# Mutating an antibody Fv against a PqqD family chaperone

The target is a PqqD family peptide modification chaperone from an Actinomycetes bacterium. The site spans helices and nearby loops.

Target sequence: MMPFADEVVRSGFVPIPGASVVAAYLDDEAVLYDTSSRHSALLNRTSMVIWSGCDGRATVSEICARVARLFSLPSTAVEADVEAAIRRFGESGFLHGVDPAPEMVPPDS

Starting Fv: VH: EVQLVESGGGLVQPGGSLRLSCAASGFTLSDYNMHWVRQAPGKGLEWVASIYQELGFTSYADSVKGRFTISADTSKNTAYLQMNSLRAEDTAVYYCARGDEGAFDYWGQGTLVTVSS VL: DIQMTQSPSSLSASVGDRVTITCRASQSIGNLVAWYQQKPGKAPKLLIYSASTLQSGVPSRFSGSRSGTDFTLTISSLQPEDFATYYCQQVYYDPFTFGQGTKVEIK

Modelled complex:
Amino acid sequence: MMPFADEVVRSGFVPIPGASVVAAYLDDEAVLYDTSSRHSALLNRTSMVIWSGCDGRATVSEICARVARLFSLPSTAVEADVEAAIRRFGESGFLHGVDPAPEMVPPDS
Amino acid sequence: EVQLVESGGGLVQPGGSLRLSCAASGFTLSDYNMHWVRQAPGKGLEWVASIYQELGFTSYADSVKGRFTISADTSKNTAYLQMNSLRAEDTAVYYCARGDEGAFDYWGQGTLVTVSS
Amino acid sequence: DIQMTQSPSSLSASVGDRVTITCRASQSIGNLVAWYQQKPGKAPKLLIYSASTLQSGVPSRFSGSRSGTDFTLTISSLQPEDFATYYCQQVYYDPFTFGQGTKVEIK
């Protein structure tokens, strides 16, 4: 089990989505759903854009550059938000090699 | 040379419609987010709408939501603002602007919209 | 919505004066403030972005700074062409609100 720590979510880290995680896009929001754990999350516009960059190939630095470009912002202005979002994805169990937080979903789902 | 040229303004009665155009030259419109900002006579600047080109999102000020639609035609390198159900308080000079690096770096010279009975 | 409270609403100054205009954001917005100059009958022109970065082609007598949620535009030595209205804008989150404007007039 690879630990998901603060130093791991840095410019060179490559976030890898879990194999059973799917996304449904609704206008400027998305719902992530892990079909194996049945854990879900609602993503606002910014989080949805950040998640779309978590493709298992791009580094955090590259994701920041993309987010900055898409919103016409300086790259330094988005770094903290991108890193925080990636950390939350990992803590929620949506990234490869990270155990989910204690379950809050209905037990029969 | 980056240029933006608005057109389509004019006099219209309340409840009427107008479509404003923003013709871009010197850059590829679809590479940038685009914005409309208006200024009522003697008043300050008010953001109206934005289009996030690559993302395909649009956003609107509450005062125009449901009545105005921002769009772009990449083949014509032109952005648009469709204005329906116009009201007297929509009377303003309408500017289009290009978004870059957390600012509106280039603006057109504006087109006047007058909504009057 | 993020409010940008700009002051003063107007000021009178002479050529050569140092002019300071301030904006206060109603919440934290980082450095995501731009400053614009507008002359009568003309479109706004970008002066400063990211709170303190000078746009290309803008004279070095213009500068911007930030302290927390307080943002300042300074003209170090006012020139005849600087008599105009100045606006701050936050670009952190839509609606992308402007300050009320500051008209700089000849004394």

Binder residues are marked HC (heavy chain) or LC (light chain); unmarked residues belong to the target. Numbering is sequential along each chain. All structures and binding effects here are computed, and none is measured. Each variant is compared with its parent, the best design so far.

## HC N33->I

HC N33, in CDR-H1, hydrogen-bonds to target S72 and the L70 backbone. Is the isoleucine variant predicted to bind better, worse or the same?

Prediction: Far worse. No reliable binding mode emerges, probably because isoleucine's side chain cannot make hydrogen bonds. The parent stays.

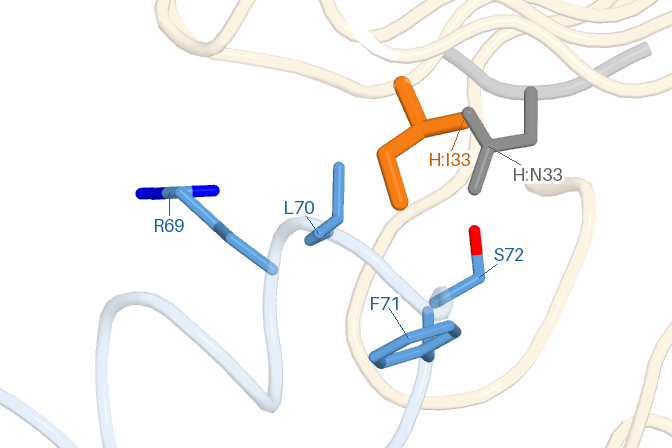
HC N33->I, with the old side chain gray, the new one orange, and target R69, L70, F71 and S72 blue. Throughout, dashed lines are the polar contacts of just the one model drawn; the description keeps to bonds found in a majority of the models.

## HC G99->R

In CDR-H3, HC G99 hydrogen-bonds to S72 through its backbone. Is modelled binding better with arginine, or not?

Prediction: Better, yes. Arginine rests against S72, while HC E101 gains contact with P74 and LC Y92 hydrogen-bonds to D81. A side chain here plausibly fills space that glycine leaves empty. This becomes the parent.

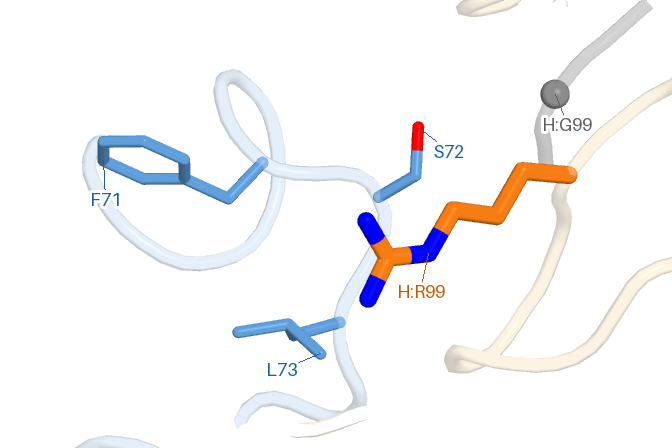
HC G99->R beside target F71, S72 and L73.

## HC E101->Y and LC N31->F

HC E101 (CDR-H3) shares a backbone hydrogen bond with S72 and touches P74; LC N31 (CDR-L1) has no stable contact. Do these mutations make a better predicted binder?

Prediction: No, a far worse one. Tyrosine keeps both contacts and phenylalanine finds none, but the binder shifts and LC Y92 loses its bond to D81. The contacts do not reveal which mutation is responsible.

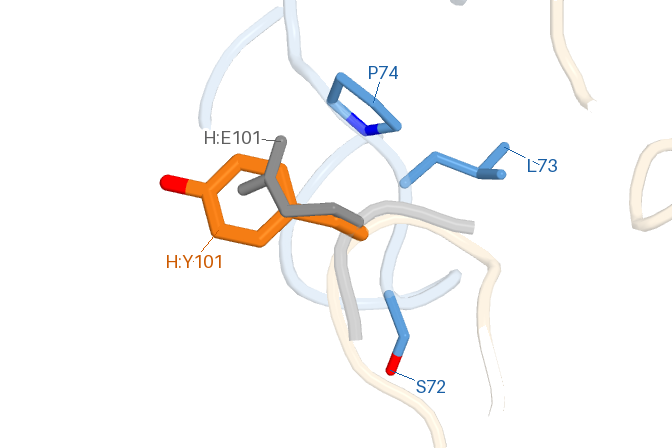
HC E101->Y beside target S72, L73 and P74.

## HC F57->N and LC V91->K

HC F57 (CDR-H2) lies against D28 and R45, and LC V91 (CDR-L3) grazes L73. Does this pair push predicted affinity up or down?

Prediction: Far down. The binder cannot be placed with confidence. Losing the ring's packing, putting a charge near nonpolar L73, or both may be the cause.

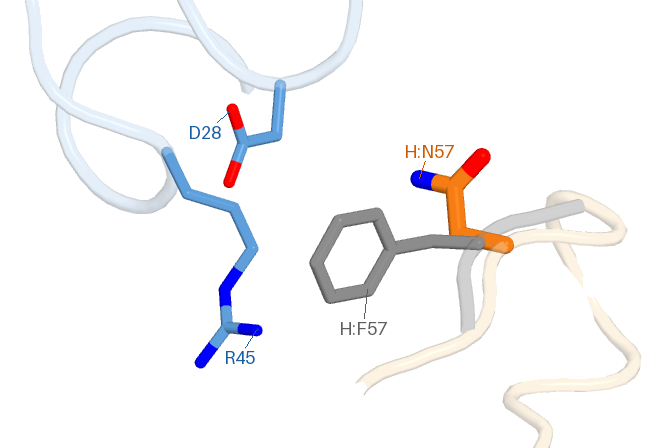
HC F57->N, overlaid on the parent's pose, with target D28 and R45.

## HC D100->R and HC G102->E

In CDR-H3, HC D100 brushes S72, and HC G102 bonds to it backbone to backbone. Is this variant's predicted binding better, worse or the same?

Prediction: Far worse. No dependable complex emerges. Glutamate may crowd the close backbone approach that glycine allows, though the neighbouring charge reversal could also matter.

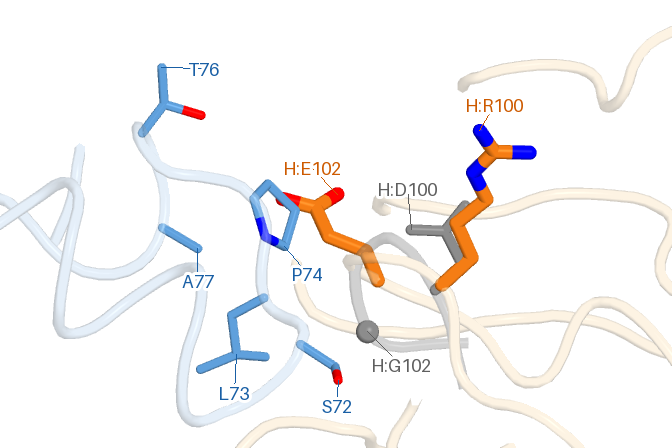
HC G102->E and HC D100->R, overlaid on the parent's pose, with target S72, L73, P74, T76 and A77.

## HC L55->T and HC S59->K

In CDR-H2, HC L55 nestles against V49, L70 and F71, while HC S59 just reaches R45. Is modelled binding better after these mutations, or not?

Prediction: No, it is far worse. The binder's placement becomes uncertain. Threonine is probably too short and polar for the hydrophobic patch, and lysine may repel R45.

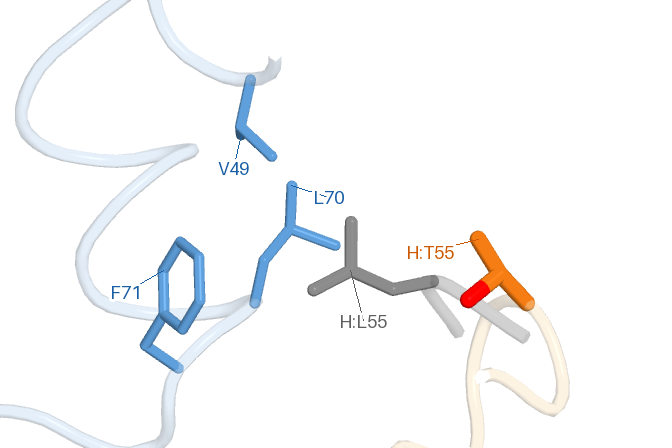
HC L55->T, overlaid on the parent's pose, with target V49, L70 and F71.

## HC E54->N and LC D94->Y

HC E54 (CDR-H2) forms a salt bridge with R69 and touches L70; LC D94 (CDR-L3) forms one with R45. Do these mutations make a better predicted binder?

Prediction: No, a far worse one. There is no convincing pose. Removing the acidic partners of both arginines is a likely cause, though their separate contributions are unknown.

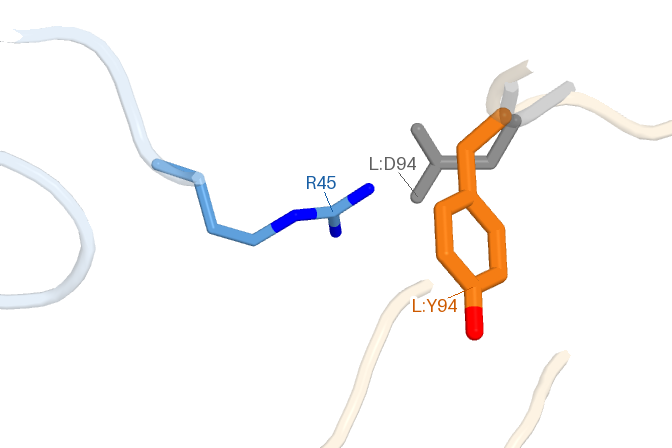
LC D94->Y, overlaid on the parent's pose, with target R45.

## HC R99->Q and LC G30->N

HC R99 rests against S72, and LC G30 (CDR-L1) has no lasting contact. Does this pair move predicted affinity up or down?

Prediction: Up. Glutamine keeps the S72 contact, HC N33 also settles against S72, and LC N30 hydrogen-bonds to the A77 backbone. Either the added bond or the smaller, neutral glutamine may help. Both mutations carry forward.

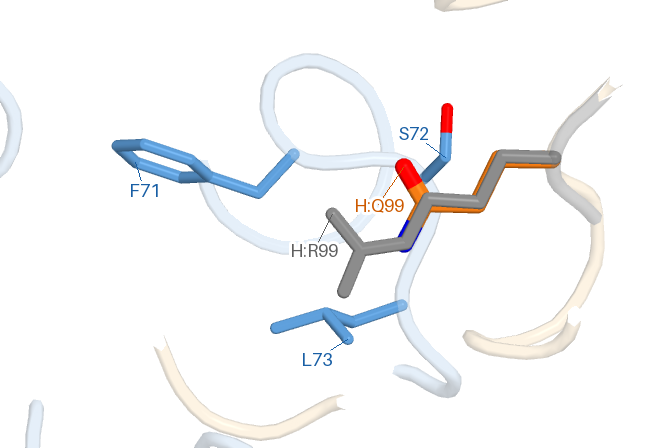
HC R99->Q beside target F71, S72 and L73.

## HC F57->L and LC P95->Y

HC F57 contacts D28 and R45; LC P95 (CDR-L3) has no consistent partner. Is this variant predicted to bind better, worse or the same?

Prediction: Better. Leucine retains the R45 contact and tyrosine grazes D28. New hydrogen bonds join the HC T58 backbone to R45 and HC Q99 to the F71 backbone, and LC Y93 reaches T46. These gains seem to outweigh lost packing between HC N33 and S72 and between LC L32 and P74. Neither mutation can be credited alone, and both enter the parent.

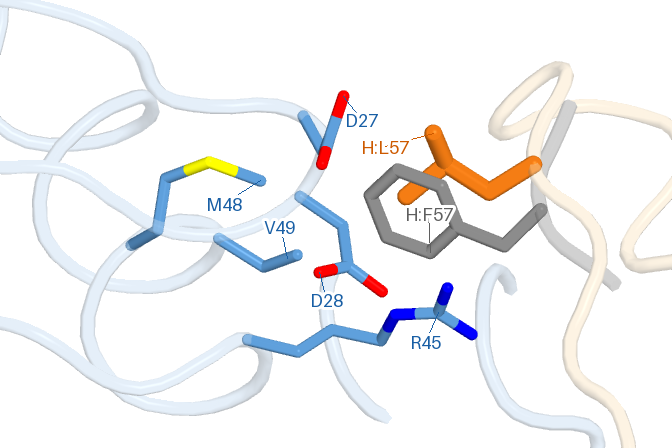
HC F57->L beside target D27, D28, R45, M48 and V49.

## LC Y93->K

LC Y93 (CDR-L3) sits among T46, F71, L73, V78 and D81, hydrogen-bonding to D81. Is modelled binding better with lysine, or not?

Prediction: No, it is far worse. Lysine keeps only T46, and LC Y92 loses its D81 bond, although LC L32 regains P74. A flexible, charged chain apparently cannot replace a broad ring on this largely nonpolar surface.

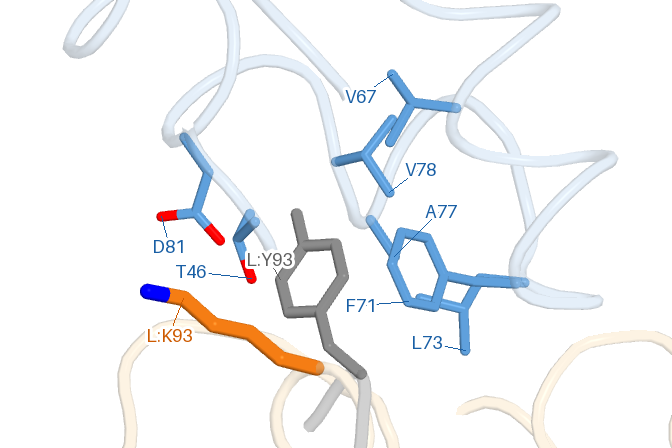
LC Y93->K among target T46, V67, F71, L73, A77, V78 and D81.

## HC T58->A and HC S59->D

In CDR-H2, the HC T58 backbone hydrogen-bonds to R45, which HC S59 lightly touches. Do these mutations make a better predicted binder?

Prediction: No, it is about the same. Aspartate forms a salt bridge with R45 but lies near acidic D28, and alanine only brushes R45. Gains and losses may cancel. The parent stays.

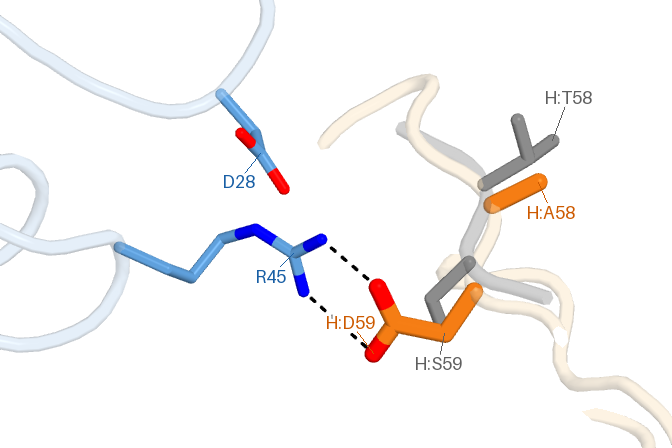
HC S59->D and HC T58->A beside target D28 and R45.

## HC G102->L and LC Y92->I

HC G102 pairs with the S72 backbone; LC Y92 (CDR-L3) leans on D81 and hydrogen-bonds to it. Does this pair push predicted affinity up or down?

Prediction: Far down. No trustworthy pose remains. Leucine may obstruct the backbone pairing, and isoleucine lacks tyrosine's hydroxyl; either could be responsible.

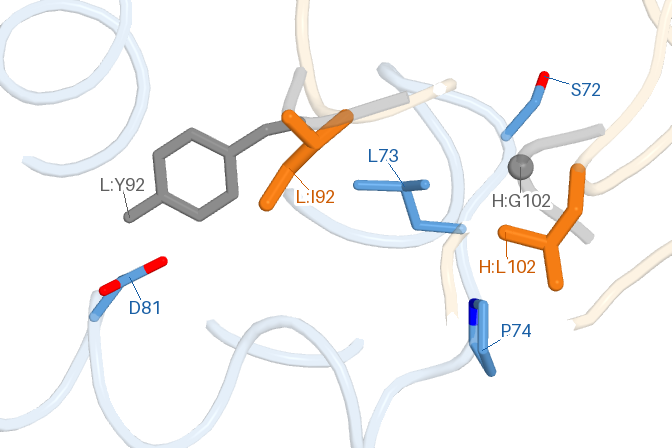
HC G102->L and LC Y92->I with target S72, L73, P74 and D81.

## LC Y93->S and LC Y95->V

LC Y93 covers the patch around F71, L73 and V78, while LC Y95 skims D28. Is this variant's predicted binding better, worse or the same?

Prediction: Worse. Neither new residue holds a contact, and HC Q99 loses its bond to F71. Given the lysine variant, losing the LC Y93 ring is the likelier cause.

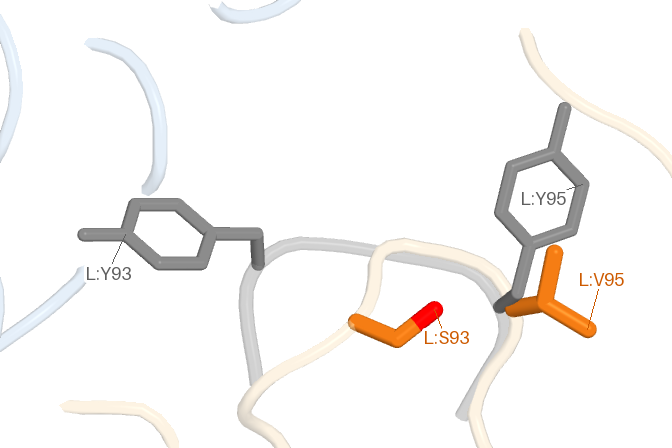
LC Y93->S and LC Y95->V, with the parent overlaid on the new pose and no target residue close enough to draw.

## HC S59->D

HC S59 makes only glancing contact with R45. Is modelled binding better with the aspartate mutation alone, or not?

Prediction: Not better; about unchanged. The R45 salt bridge forms again and HC N33 packs against S72, but HC T58 loses its bond to R45. That loss and repulsion from D28 plausibly offset the gains. The parent stays.

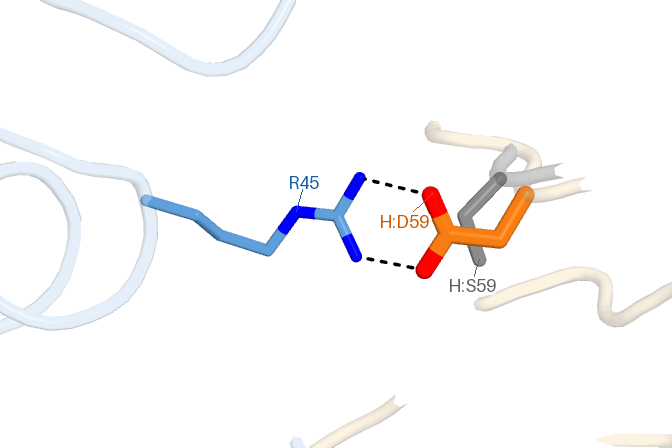
HC S59->D beside target R45.

## HC D100->T and LC L32->I

HC D100 brushes S72, and LC L32 (CDR-L1) lies against L73 and A77. Do these mutations make a better predicted binder?

Prediction: No, it is much the same. Threonine still brushes S72, and isoleucine contacts P74 and A77. HC Q99 gains a hydrogen bond to the S72 backbone while LC Y92 loses its bond to D81, apparently an even trade. Neither mutation is kept.

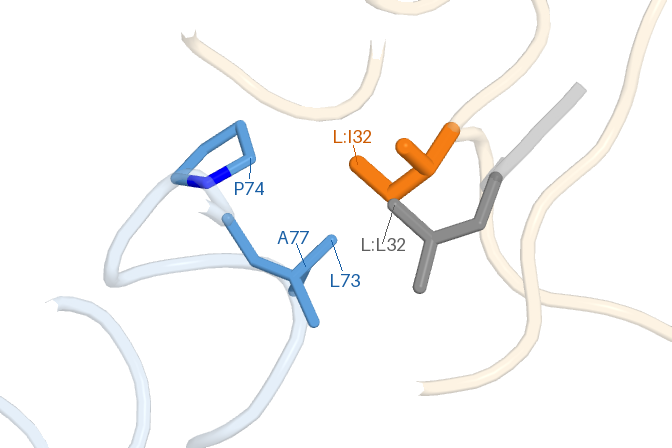
LC L32->I beside target L73, P74 and A77.

## HC N33->G and HC L55->Y

HC N33 hydrogen-bonds to L70 and S72; HC L55 covers V49, L70 and F71. Does this pair move predicted affinity up or down?

Prediction: Down. Glycine's backbone bonds to S72, but the L70 bond disappears. Tyrosine hydrogen-bonds to R69 and keeps L70 while leaving V49 and F71. Losses at either position may explain the drop.

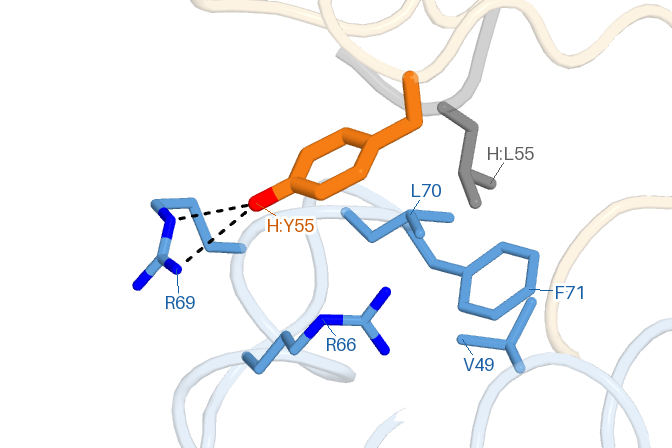
HC L55->Y beside target V49, R66, R69, L70 and F71.

## HC L55->W and LC L32->Q

HC L55 contacts V49, L70 and F71, and LC L32 contacts L73 and A77. Is this variant predicted to bind better, worse or the same?

Prediction: Worse. Tryptophan lies against R66 and L70, perhaps too bulky for leucine's place. Glutamine only skims L73, P74 and A77, and LC N30 loses its A77 bond. Both mutations may weaken hydrophobic packing.

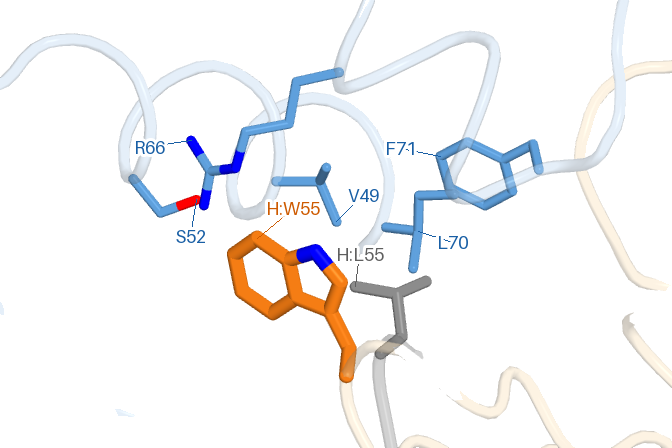
HC L55->W beside target V49, S52, R66, L70 and F71.

## The best design: HC F57->L, HC G99->Q, LC G30->N and LC P95->Y

With these mutations, the Fv is predicted to bind far better than the starting design, and its interface is modelled with confidence.

Final Fv: VH: EVQLVESGGGLVQPGGSLRLSCAASGFTLSDYNMHWVRQAPGKGLEWVASIYQELGLTSYADSVKGRFTISADTSKNTAYLQMNSLRAEDTAVYYCARQDEGAFDYWGQGTLVTVSS VL: DIQMTQSPSSLSASVGDRVTITCRASQSINNLVAWYQQKPGKAPKLLIYSASTLQSGVPSRFSGSRSGTDFTLTISSLQPEDFATYYCQQVYYDYFTFGQGTKVEIK

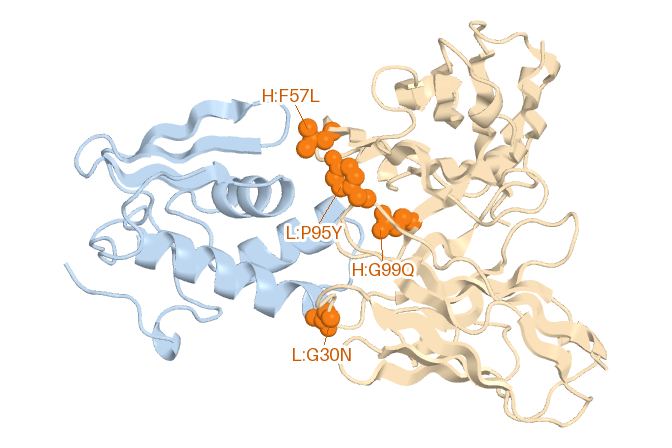
The final complex, with the target pale blue, the binder pale orange and side chains that differ from the start as orange spheres.

## What this target wants from a binder

The predictions favor close hydrogen bonding along target L70 to S72, supplied by asparagine at HC 33, glutamine at HC 99 and the backbone of glycine at HC 102. They favor well-fitted packing around it: tyrosine at LC 93 against F71, L73 and V78, leucine at HC 55 against V49, L70 and F71, and nonpolar side chains at HC 57 and LC 32.

The favored design also pairs acidic HC E54 and LC D94 with R69 and R45, and hydrogen-bonds LC N30 to A77 and LC Y92 to D81. Evidence is most direct for HC 33, HC 99 and LC 93; the other preferences rest on paired mutations.

The predictions argue against removing the LC Y93 ring or the HC N33 amide and, less directly, against enlarging HC G102, placing small polar or large aromatic residues at HC 55, or removing the acids that meet the arginines. An extra salt bridge from HC 59, close to target D28, brings no predicted gain.